# Reading a nanobody interface on an AAA family ATPase, swap by swap

Start with one acidic side chain: an aspartate on a helix of the target, facing two basic residues of the binder. The target is an AAA family ATPase from Pseudomonadota, possibly just one domain of it, and the binder is a nanobody of 114 residues. Every structure here is a model, and every outcome is a computed shift in binding that nobody has measured.

Target sequence: MHILITGAAGSGTSTLARAVAGATHARVLETDDFFWRPTEPPYQQKCDAGERAQALSSALHASGDTVVAGALMGWGHDLEHAFDLVVFLYLPTDLRLTRLKAREEQRFGKVDPEFLNWAAQYDAGTAEGRSLAGHRQWLGQRTCPVLRLEHDESVDDRLQQVLLARHAIVRVG

Starting binder sequence: QVQLVESGGGLVQAEGSLRLSCLVSGDVPIPILMGWYRQAPGKQREFVARIFTTGNIKYADSVRGRFTISKDNSKKTLYLQMGSLQPEDTAVYYCRLSSLNEYWGQGTQVTVSS

The predicted pose of the binder on its target:
Amino acid sequence: MHILITGAAGSGTSTLARAVAGATHARVLETDDFFWRPTEPPYQQKCDAGERAQALSSALHASGDTVVAGALMGWGHDLEHAFDLVVFLYLPTDLRLTRLKAREEQRFGKVDPEFLNWAAQYDAGTAEGRSLAGHRQWLGQRTCPVLRLEHDESVDDRLQQVLLARHAIVRVG
Amino acid sequence: QVQLVESGGGLVQAEGSLRLSCLVSGDVPIPILMGWYRQAPGKQREFVARIFTTGNIKYADSVRGRFTISKDNSKKTLYLQMGSLQPEDTAVYYCRLSSLNEYWGQGTQVTVSS
């Protein structure tokens, strides 16, 4: 079973992915680990688009049950259709930015203001990359079930909803 | 199409009671949870109570002990029994159904006079 957990930066995709993987004994893959070359400091150089898509696809097919966290819109048709369940997380901009600021401060001791400015534009869709409207259009193109978690809920409540959706898919399939 | 229709709202005096109902029509392929949310004028919609298909129930702190959520699967109806109502409970109350998609009712007004 392959599950994608996607949404804006700061919506909690990695946290939920780890919770689901722990409960289901699945492997976690982070799209940022394939998108960025492992530089110091990180997030400086993008991997080639074809190389990152192939690497993620290979990792996904080499594993049993897998939870992928992050965005992969535009990475390629076959990869974008490789999931049995897509989970979309949305939180209001002020909550997302608060979480990003705390996370960046803890990881790096500082916060990049250009990164926060980019993340703030998700709902309005005024920056390149991920946008709320673009994500919702992309979700409409999925052929697998899509679970939308668009409220500020505990990780445990989000986890229970994913597990119930996963259970229903396994019983049908 | 899945539709949610709330009823049972109205005007009630403080310390009074109301029972809200939410009728679900249409086929729901994978029901996960149902819940109640409310929105007061000028405020964001807030959580009130929810019940998972497994029977697990949660309440917002502000309503715990005063409100009771329940469901009747044979009638496809979600209930909210509201007791000890106060003016701050005044809001439009919305029914939510989480399946693979989210469904919302149009809301029912509850007004608690002092």

Numbering simply runs along each chain, so it will not match standard antibody schemes. The aspartate is D157 of the target, and in the starting model the binder's R50 and K58, both in CDR2, form salt bridges with it. Further along the helix come the target's Q160, Q161, L164, A165 and A168. Against these lie the binder's I30, I32 and L33 from CDR1 and F52 from CDR2.

CDR3 covers the neighboring strand and loops. Here the binder's R96 forms a salt bridge with the target's E153, S98 hydrogen-bonds to Q161, and L100 packs against P145. The binder's E102 hydrogen-bonds to H151 but also sits near E150, a like charge. W104, from the framework, rests on H151.

This starting design is the first baseline. Each variant below is compared with the baseline of the moment, and replaces it only if binding is predicted to improve.

## T54V

With T54V, the binder may well bind the target less avidly, according to the prediction, so the baseline stays. T54 is a CDR2 residue that only grazes the target's L164. Valine is close to threonine in size but lacks the hydroxyl, and losing that polar group may be what hurts. The variant's modelled placement is too uncertain to show what V54 touches.

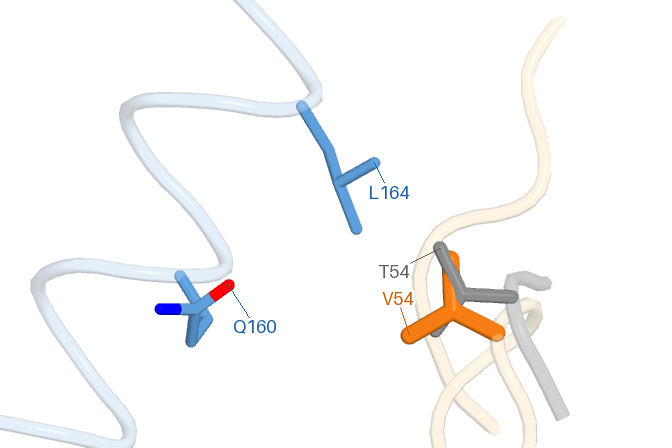
Close-up of T54V, with the old side chain in gray, the new one in orange and the target's Q160 and L164 in blue. Here and below, any dashes link polar atoms that lie close in one sampled model; a bond that most other predictions lack is treated as absent in the text.

## S99D and E102K

Two CDR3 swaps arrive together, and the double variant is predicted to bind less strongly than the baseline, which is kept. Before the change, S99 lightly touches the target's L147, while E102 hydrogen-bonds to H151 close to the like-charged E150. Lysine would bring a charge opposite to E150's, but aspartate puts a new charge beside greasy L147, which may be unwelcome. No reliable pose emerges, and the pair alone cannot show which swap is responsible.

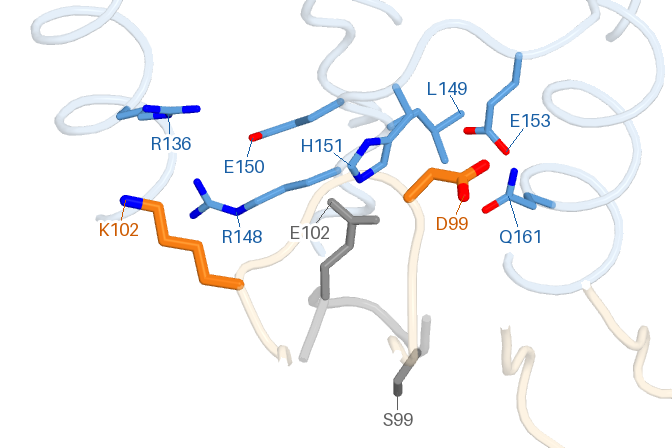
Close-up of S99D and E102K laid onto the earlier design's pose, with the target's R136, R148, L149, E150, H151, E153 and Q161.

## I32L

When I32L is introduced into the baseline, binding is predicted to improve by a large margin, and the variant becomes the new baseline. I32 in CDR1 already packs against the target's Q161, L164 and A165. L32 keeps all three and adds L147 on the neighboring strand. Elsewhere, F52 now also packs against D157, and L100 against V146. The two side chains are equally greasy and equal in size, so the gain probably comes from leucine's different shape, which seems to fill this pocket better.

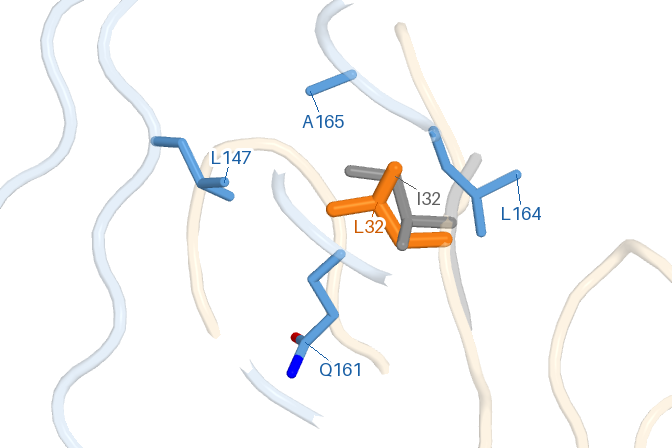
Close-up of I32L, with the target's L147, Q161, L164 and A165.

## F52P

F52P is predicted to weaken binding severely, and the baseline holds. F52 is the broad aromatic residue of CDR2, lying against the target's D157, Q160, Q161 and L164. Proline is much smaller and has no aromatic ring, so it probably cannot cover the same stretch of helix. The model finds no trustworthy arrangement for the variant, so its replacement contacts remain unknown.

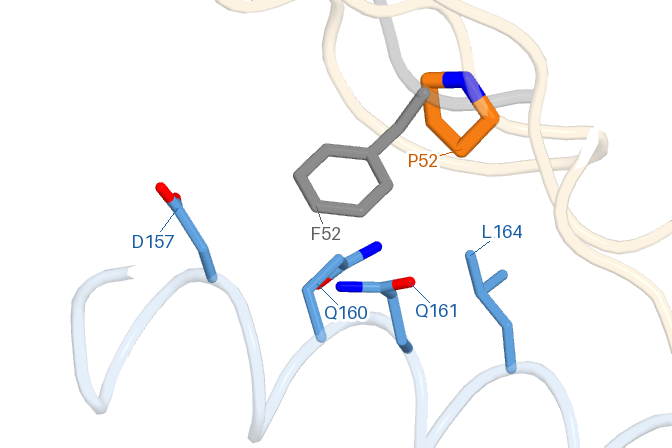
Close-up of F52P, with the target's D157, Q160, Q161 and L164.

## N56D

The likely effect of N56D, by prediction, is that binding gets neither stronger nor weaker, and the swap is not carried forward. N56 belongs to CDR2 but has no lasting contact with the target, and D56 has none either. Adding a negative charge here probably matters little because no target residue is near enough to feel it strongly.

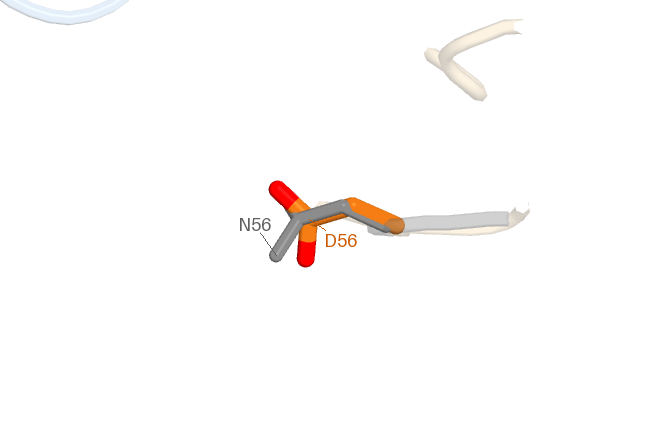
Close-up of N56D, where no target residue is close enough to be drawn.

## P31I

With P31I, the binder may well bind the target just as before, the prediction suggests, so the baseline does not change. P31 is in CDR1, between two residues that do touch the helix, yet neither it nor I31 makes a steady contact. Small shifts appear elsewhere: T53 now packs against the target's L164, while F52 loses Q161 and L100 loses P145. These gains and losses may roughly cancel.

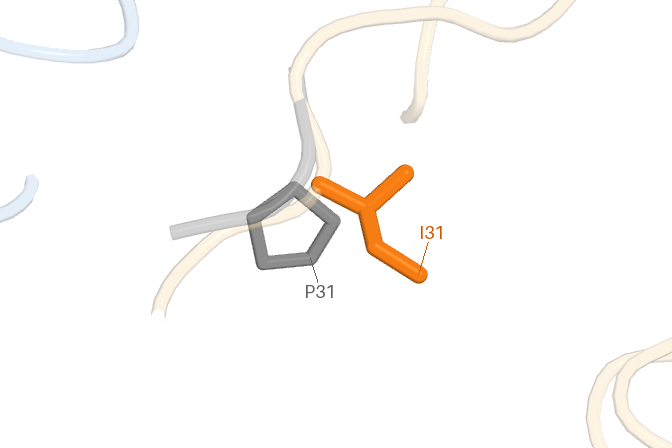
Close-up of P31I, where no target residue is close enough to be drawn.

## S99D

Here the aspartate at position 99 is tested by itself, and the variant is predicted to bind far less strongly than the baseline, which stays in place. S99 is small and neutral, with a slight contact to the target's L147. A charged side chain beside a greasy leucine is a plausible reason for the loss. The pose is again unreliable. Since S99D does harm alone, it may account for the earlier double variant's loss, which leaves E102K unjudged.

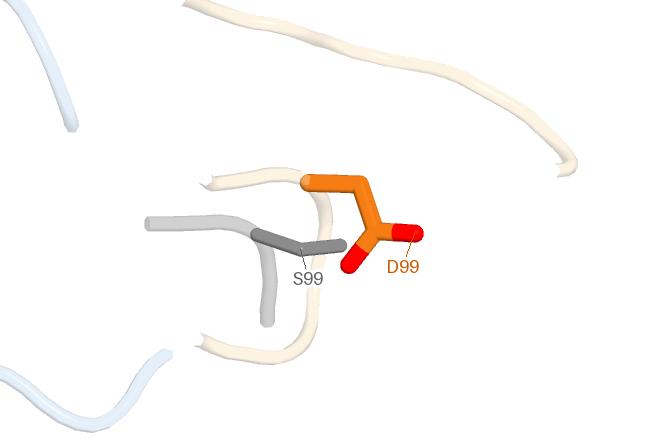
Close-up of S99D, where no target residue is close enough to be drawn.

## T53V

When T53V is introduced into the baseline, binding is predicted to be greatly weakened, and the swap is dropped. T53 in CDR2 makes only a glancing contact with the target's L164. Valine is greasier and of similar size, so one might expect it to suit a leucine. The contacts do not explain so large a loss, and the variant has no dependable pose to consult.

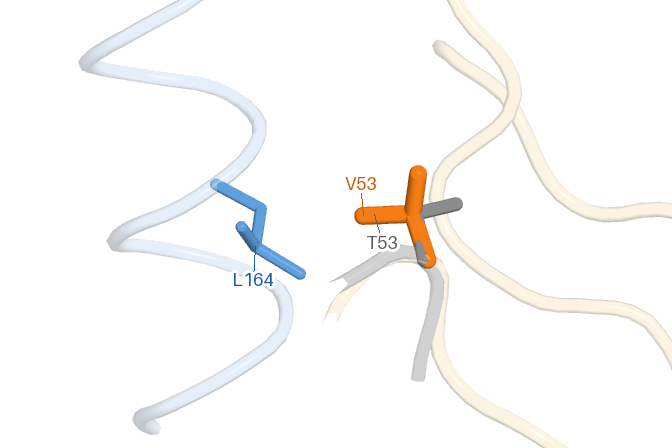
Close-up of T53V, with the target's L164.

## F52H and R96K

F52H and R96K together are predicted to weaken binding severely, so the baseline remains. F52 spreads over the target's D157, Q160, Q161 and L164, while R96, in CDR3, holds a salt bridge with E153. Histidine is aromatic but smaller and more polar than phenylalanine, which may suit the greasy part of this patch less well. Lysine keeps arginine's positive charge. With no clear pose, the loss cannot be divided between the two swaps.

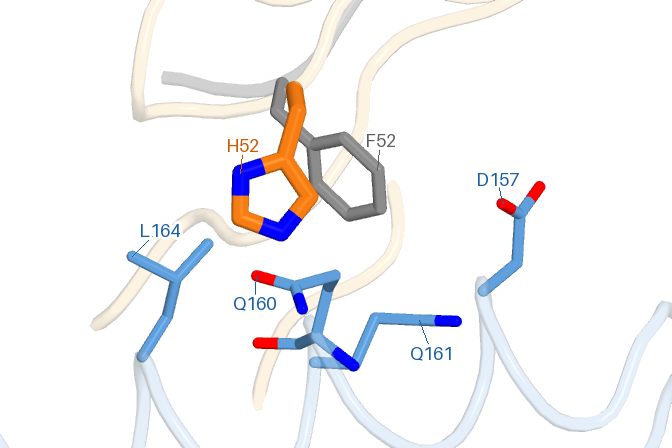
Close-up of F52H laid onto the earlier design's pose, with the target's D157, Q160, Q161 and L164.

## S99G

The likely effect of S99G is that binding gets much weaker, again by prediction, and the baseline is unchanged. G99 still brushes the target's L147, so the damage shows up elsewhere. F52 loses L164, and L100 loses both its packing on V146 and a hydrogen bond between its own backbone and that of R148. T54 gains a contact with L164. Glycine has no side chain to steady the loop, and a looser CDR3 may explain the losses around it.

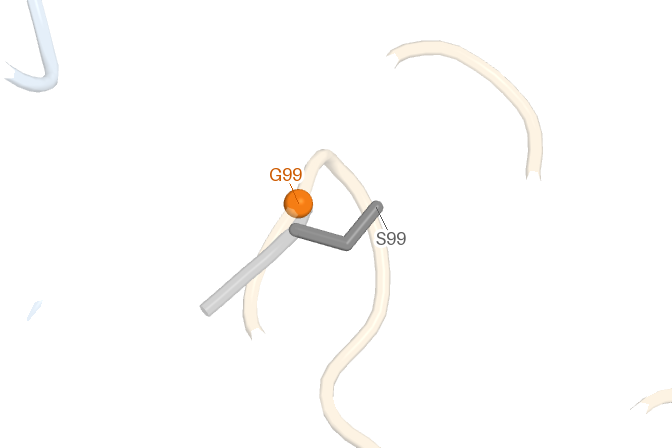
Close-up of S99G, where no target residue is close enough to be drawn.

## T54I

With T54I, the binder may well bind the target less avidly, the model predicts, and the baseline stands. I54 is larger than threonine and slightly touches the target's Q160 as well as L164, so contact has, if anything, grown. As with T54V, the hydroxyl is gone, and its loss may outweigh a little extra greasy surface.

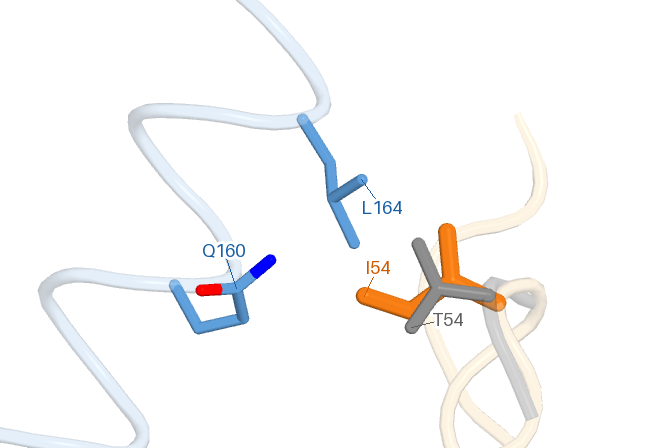
Close-up of T54I, with the target's Q160 and L164.

## S98Q

The S98Q variant is predicted to bind far more strongly than the baseline, and it takes over as the new one. S98, in CDR3, hydrogen-bonds to the target's Q161 on the helix. Q98 gives up that bond and instead uses its side chain to hydrogen-bond to the backbone of R148 on the strand. Glutamine is longer and still polar, so its extra reach probably makes the new bond possible.

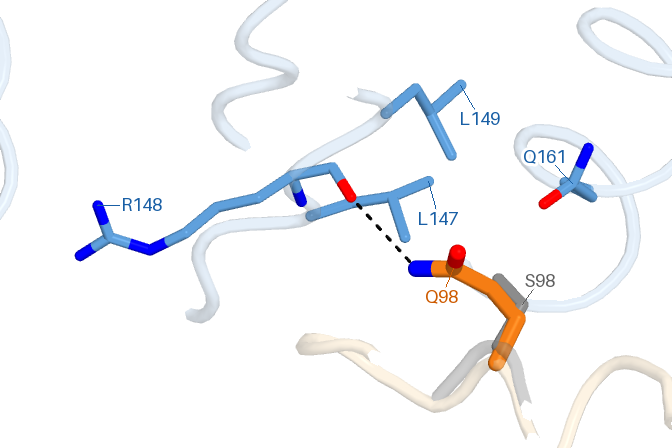
Close-up of S98Q, with the target's L147, R148, L149 and Q161.

## F52N

When F52N is introduced into the baseline, binding is predicted to be greatly weakened, and the swap is not kept. N52 hydrogen-bonds to the target's Q160 and still packs against L164, but the contacts with D157 and Q161 disappear. K58 also forms a salt bridge with D157. Even so, a small polar side chain probably cannot replace the broad greasy surface of phenylalanine.

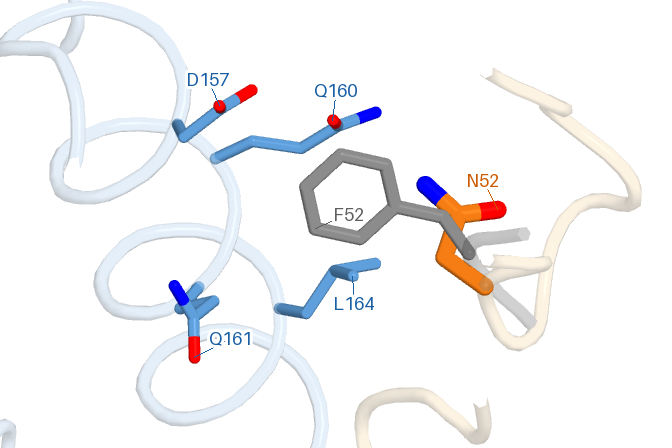
Close-up of F52N, with the target's D157, Q160, Q161 and L164.

## P29S and E102S

P29S and E102S together are predicted to improve binding, and the pair becomes part of the baseline. P29, in CDR1, has no steady contact with the target before or after. E102 packs on and hydrogen-bonds to H151, but lies near the like-charged E150. S102 keeps only a light touch on H151. Removing the repulsion between two negative charges may be worth more than the contacts lost, though the swaps were not separated and P29S could contribute.

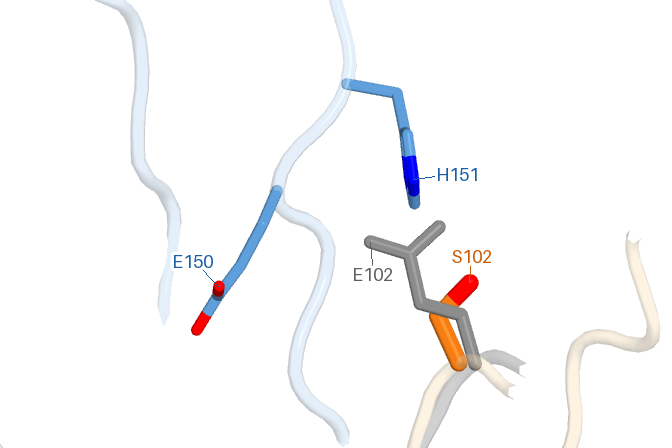
Close-up of E102S, with the target's E150 and H151.

## F52L

The likely effect of F52L is that binding gets weaker, as predicted, and the baseline is retained. L52 still packs against the target's Q160 and L164 but no longer reaches D157 or Q161. I30 also loses its contact with A168, while K58 forms a salt bridge with D157. Leucine is greasy but smaller than phenylalanine and not aromatic, so it probably covers too little of the helix.

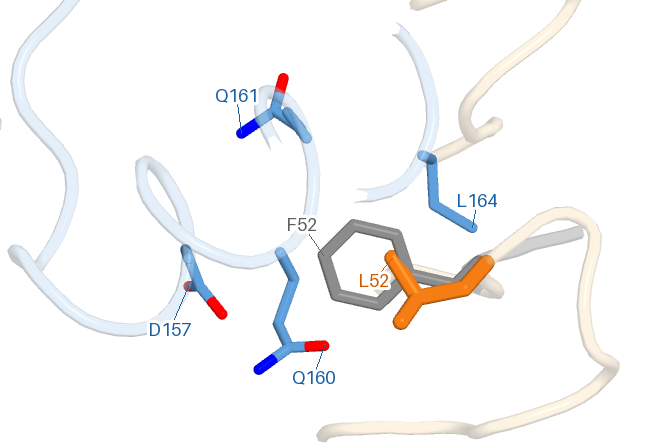
Close-up of F52L, with the target's D157, Q160, Q161 and L164.

## L32V and T53I

With L32V and T53I, the binder may well bind the target less avidly, the prediction says, and neither swap is adopted. V32 keeps the target's Q161 and L164 but loses A165. I53 packs against L164 more firmly than T53 did, and K58 gains its salt bridge with D157. Valine is shorter than leucine and may leave the CDR1 pocket underfilled, but the two swaps cannot be told apart here.

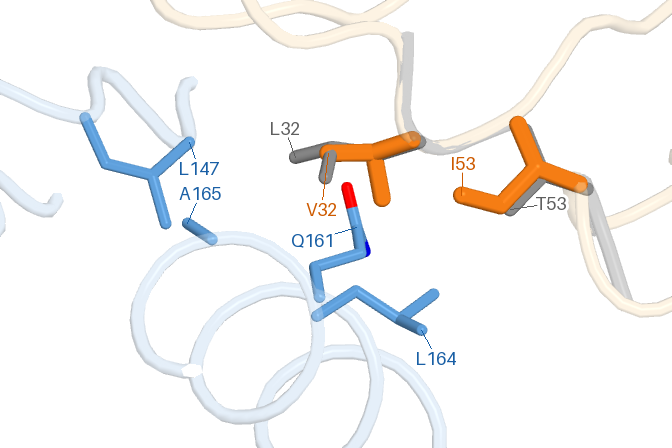
Close-up of L32V and T53I, with the target's L147, Q161, L164 and A165.

## R96A

The R96A variant is predicted to bind far less strongly than the baseline, which is left as it was. In the baseline, R96 forms a salt bridge with the target's E153, hydrogen-bonds to H151 and Q161, and packs on H151. A96 retains only a faint touch on H151. F52 also loses Q161 and L164. Two polar contacts appear, K58 with D157 and S102 with the backbone of R148, but they probably cannot make up for the missing positive charge.

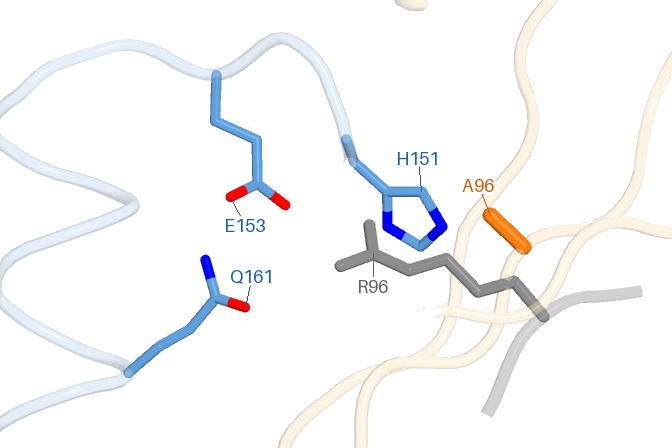
Close-up of R96A, with the target's H151, E153 and Q161.

## Q98W and L100E

When Q98W and L100E are introduced into the baseline, binding is predicted to be greatly weakened, so the baseline stands. Q98 hydrogen-bonds to the backbone of the target's R148, while L100 packs against P145, V146 and L147. Glutamate would put a charge into that greasy patch, and tryptophan is much bulkier than glutamine. Either could be harmful, but the uncertain pose does not show which matters more.

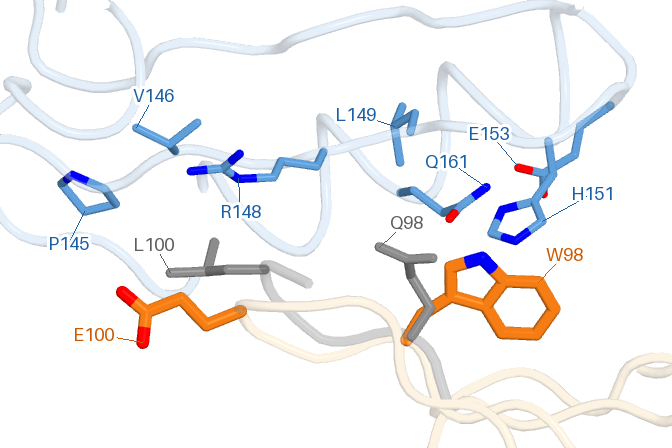
Close-up of Q98W and L100E laid onto the earlier design's pose, with the target's P145, V146, R148, L149, H151, E153 and Q161.

## The best design

The best design by prediction is the last baseline, which carries I32L, S98Q, P29S and E102S. It is predicted to bind far more strongly than the starting design, and its modelled interface is a confident one.

Final binder sequence: QVQLVESGGGLVQAEGSLRLSCLVSGDVSIPLLMGWYRQAPGKQREFVARIFTTGNIKYADSVRGRFTISKDNSKKTLYLQMGSLQPEDTAVYYCRLQSLNSYWGQGTQVTVSS

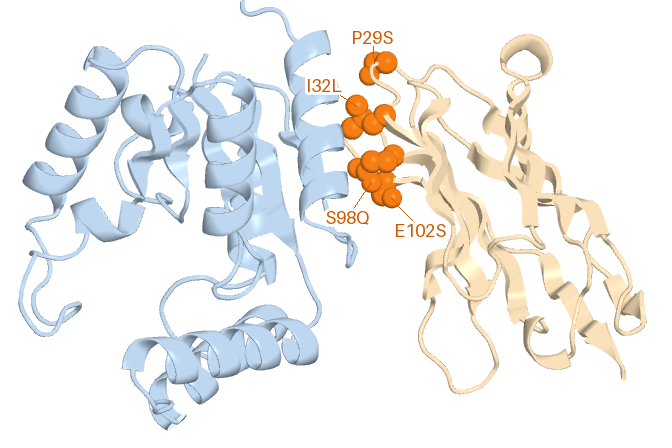
The whole final complex, with the target in pale blue, the binder in pale orange and the side chains that differ from the start as orange spheres.

## What this target wants from a binder

On the helix, the predictions favor a large greasy surface. Position 52 calls for phenylalanine: proline, asparagine and leucine all fall short, and histidine did so alongside R96K. Position 32 favors leucine over isoleucine, while valine lost ground only in company with T53I. Beside them, R50 keeps its salt bridge with the target's D157. The K58 bridge to D157 is no sign of success by itself, since it appears in several weaker variants.

On the strand and loops, position 96 needs a positive charge that can reach E153. Alanine fails there, and lysine remains unresolved because it was tried only with F52H. Position 98 favors a polar side chain long enough to reach the backbone of R148, as glutamine does. Position 100 sits on greasy P145, V146 and L147, so leucine looks sensible, although glutamate was tested only beside Q98W.

Some positions matter more than their contacts suggest. Threonine is favored at 54 over valine and isoleucine, and at 53 over valine. Serine is favored at 99 over aspartate and glycine. Near E150, avoiding a negative charge at position 102 looks wise, though serine there arrived together with P29S. Positions 31 and 56 tolerated the swaps tried, so they offer freedom but, so far, no predicted gain.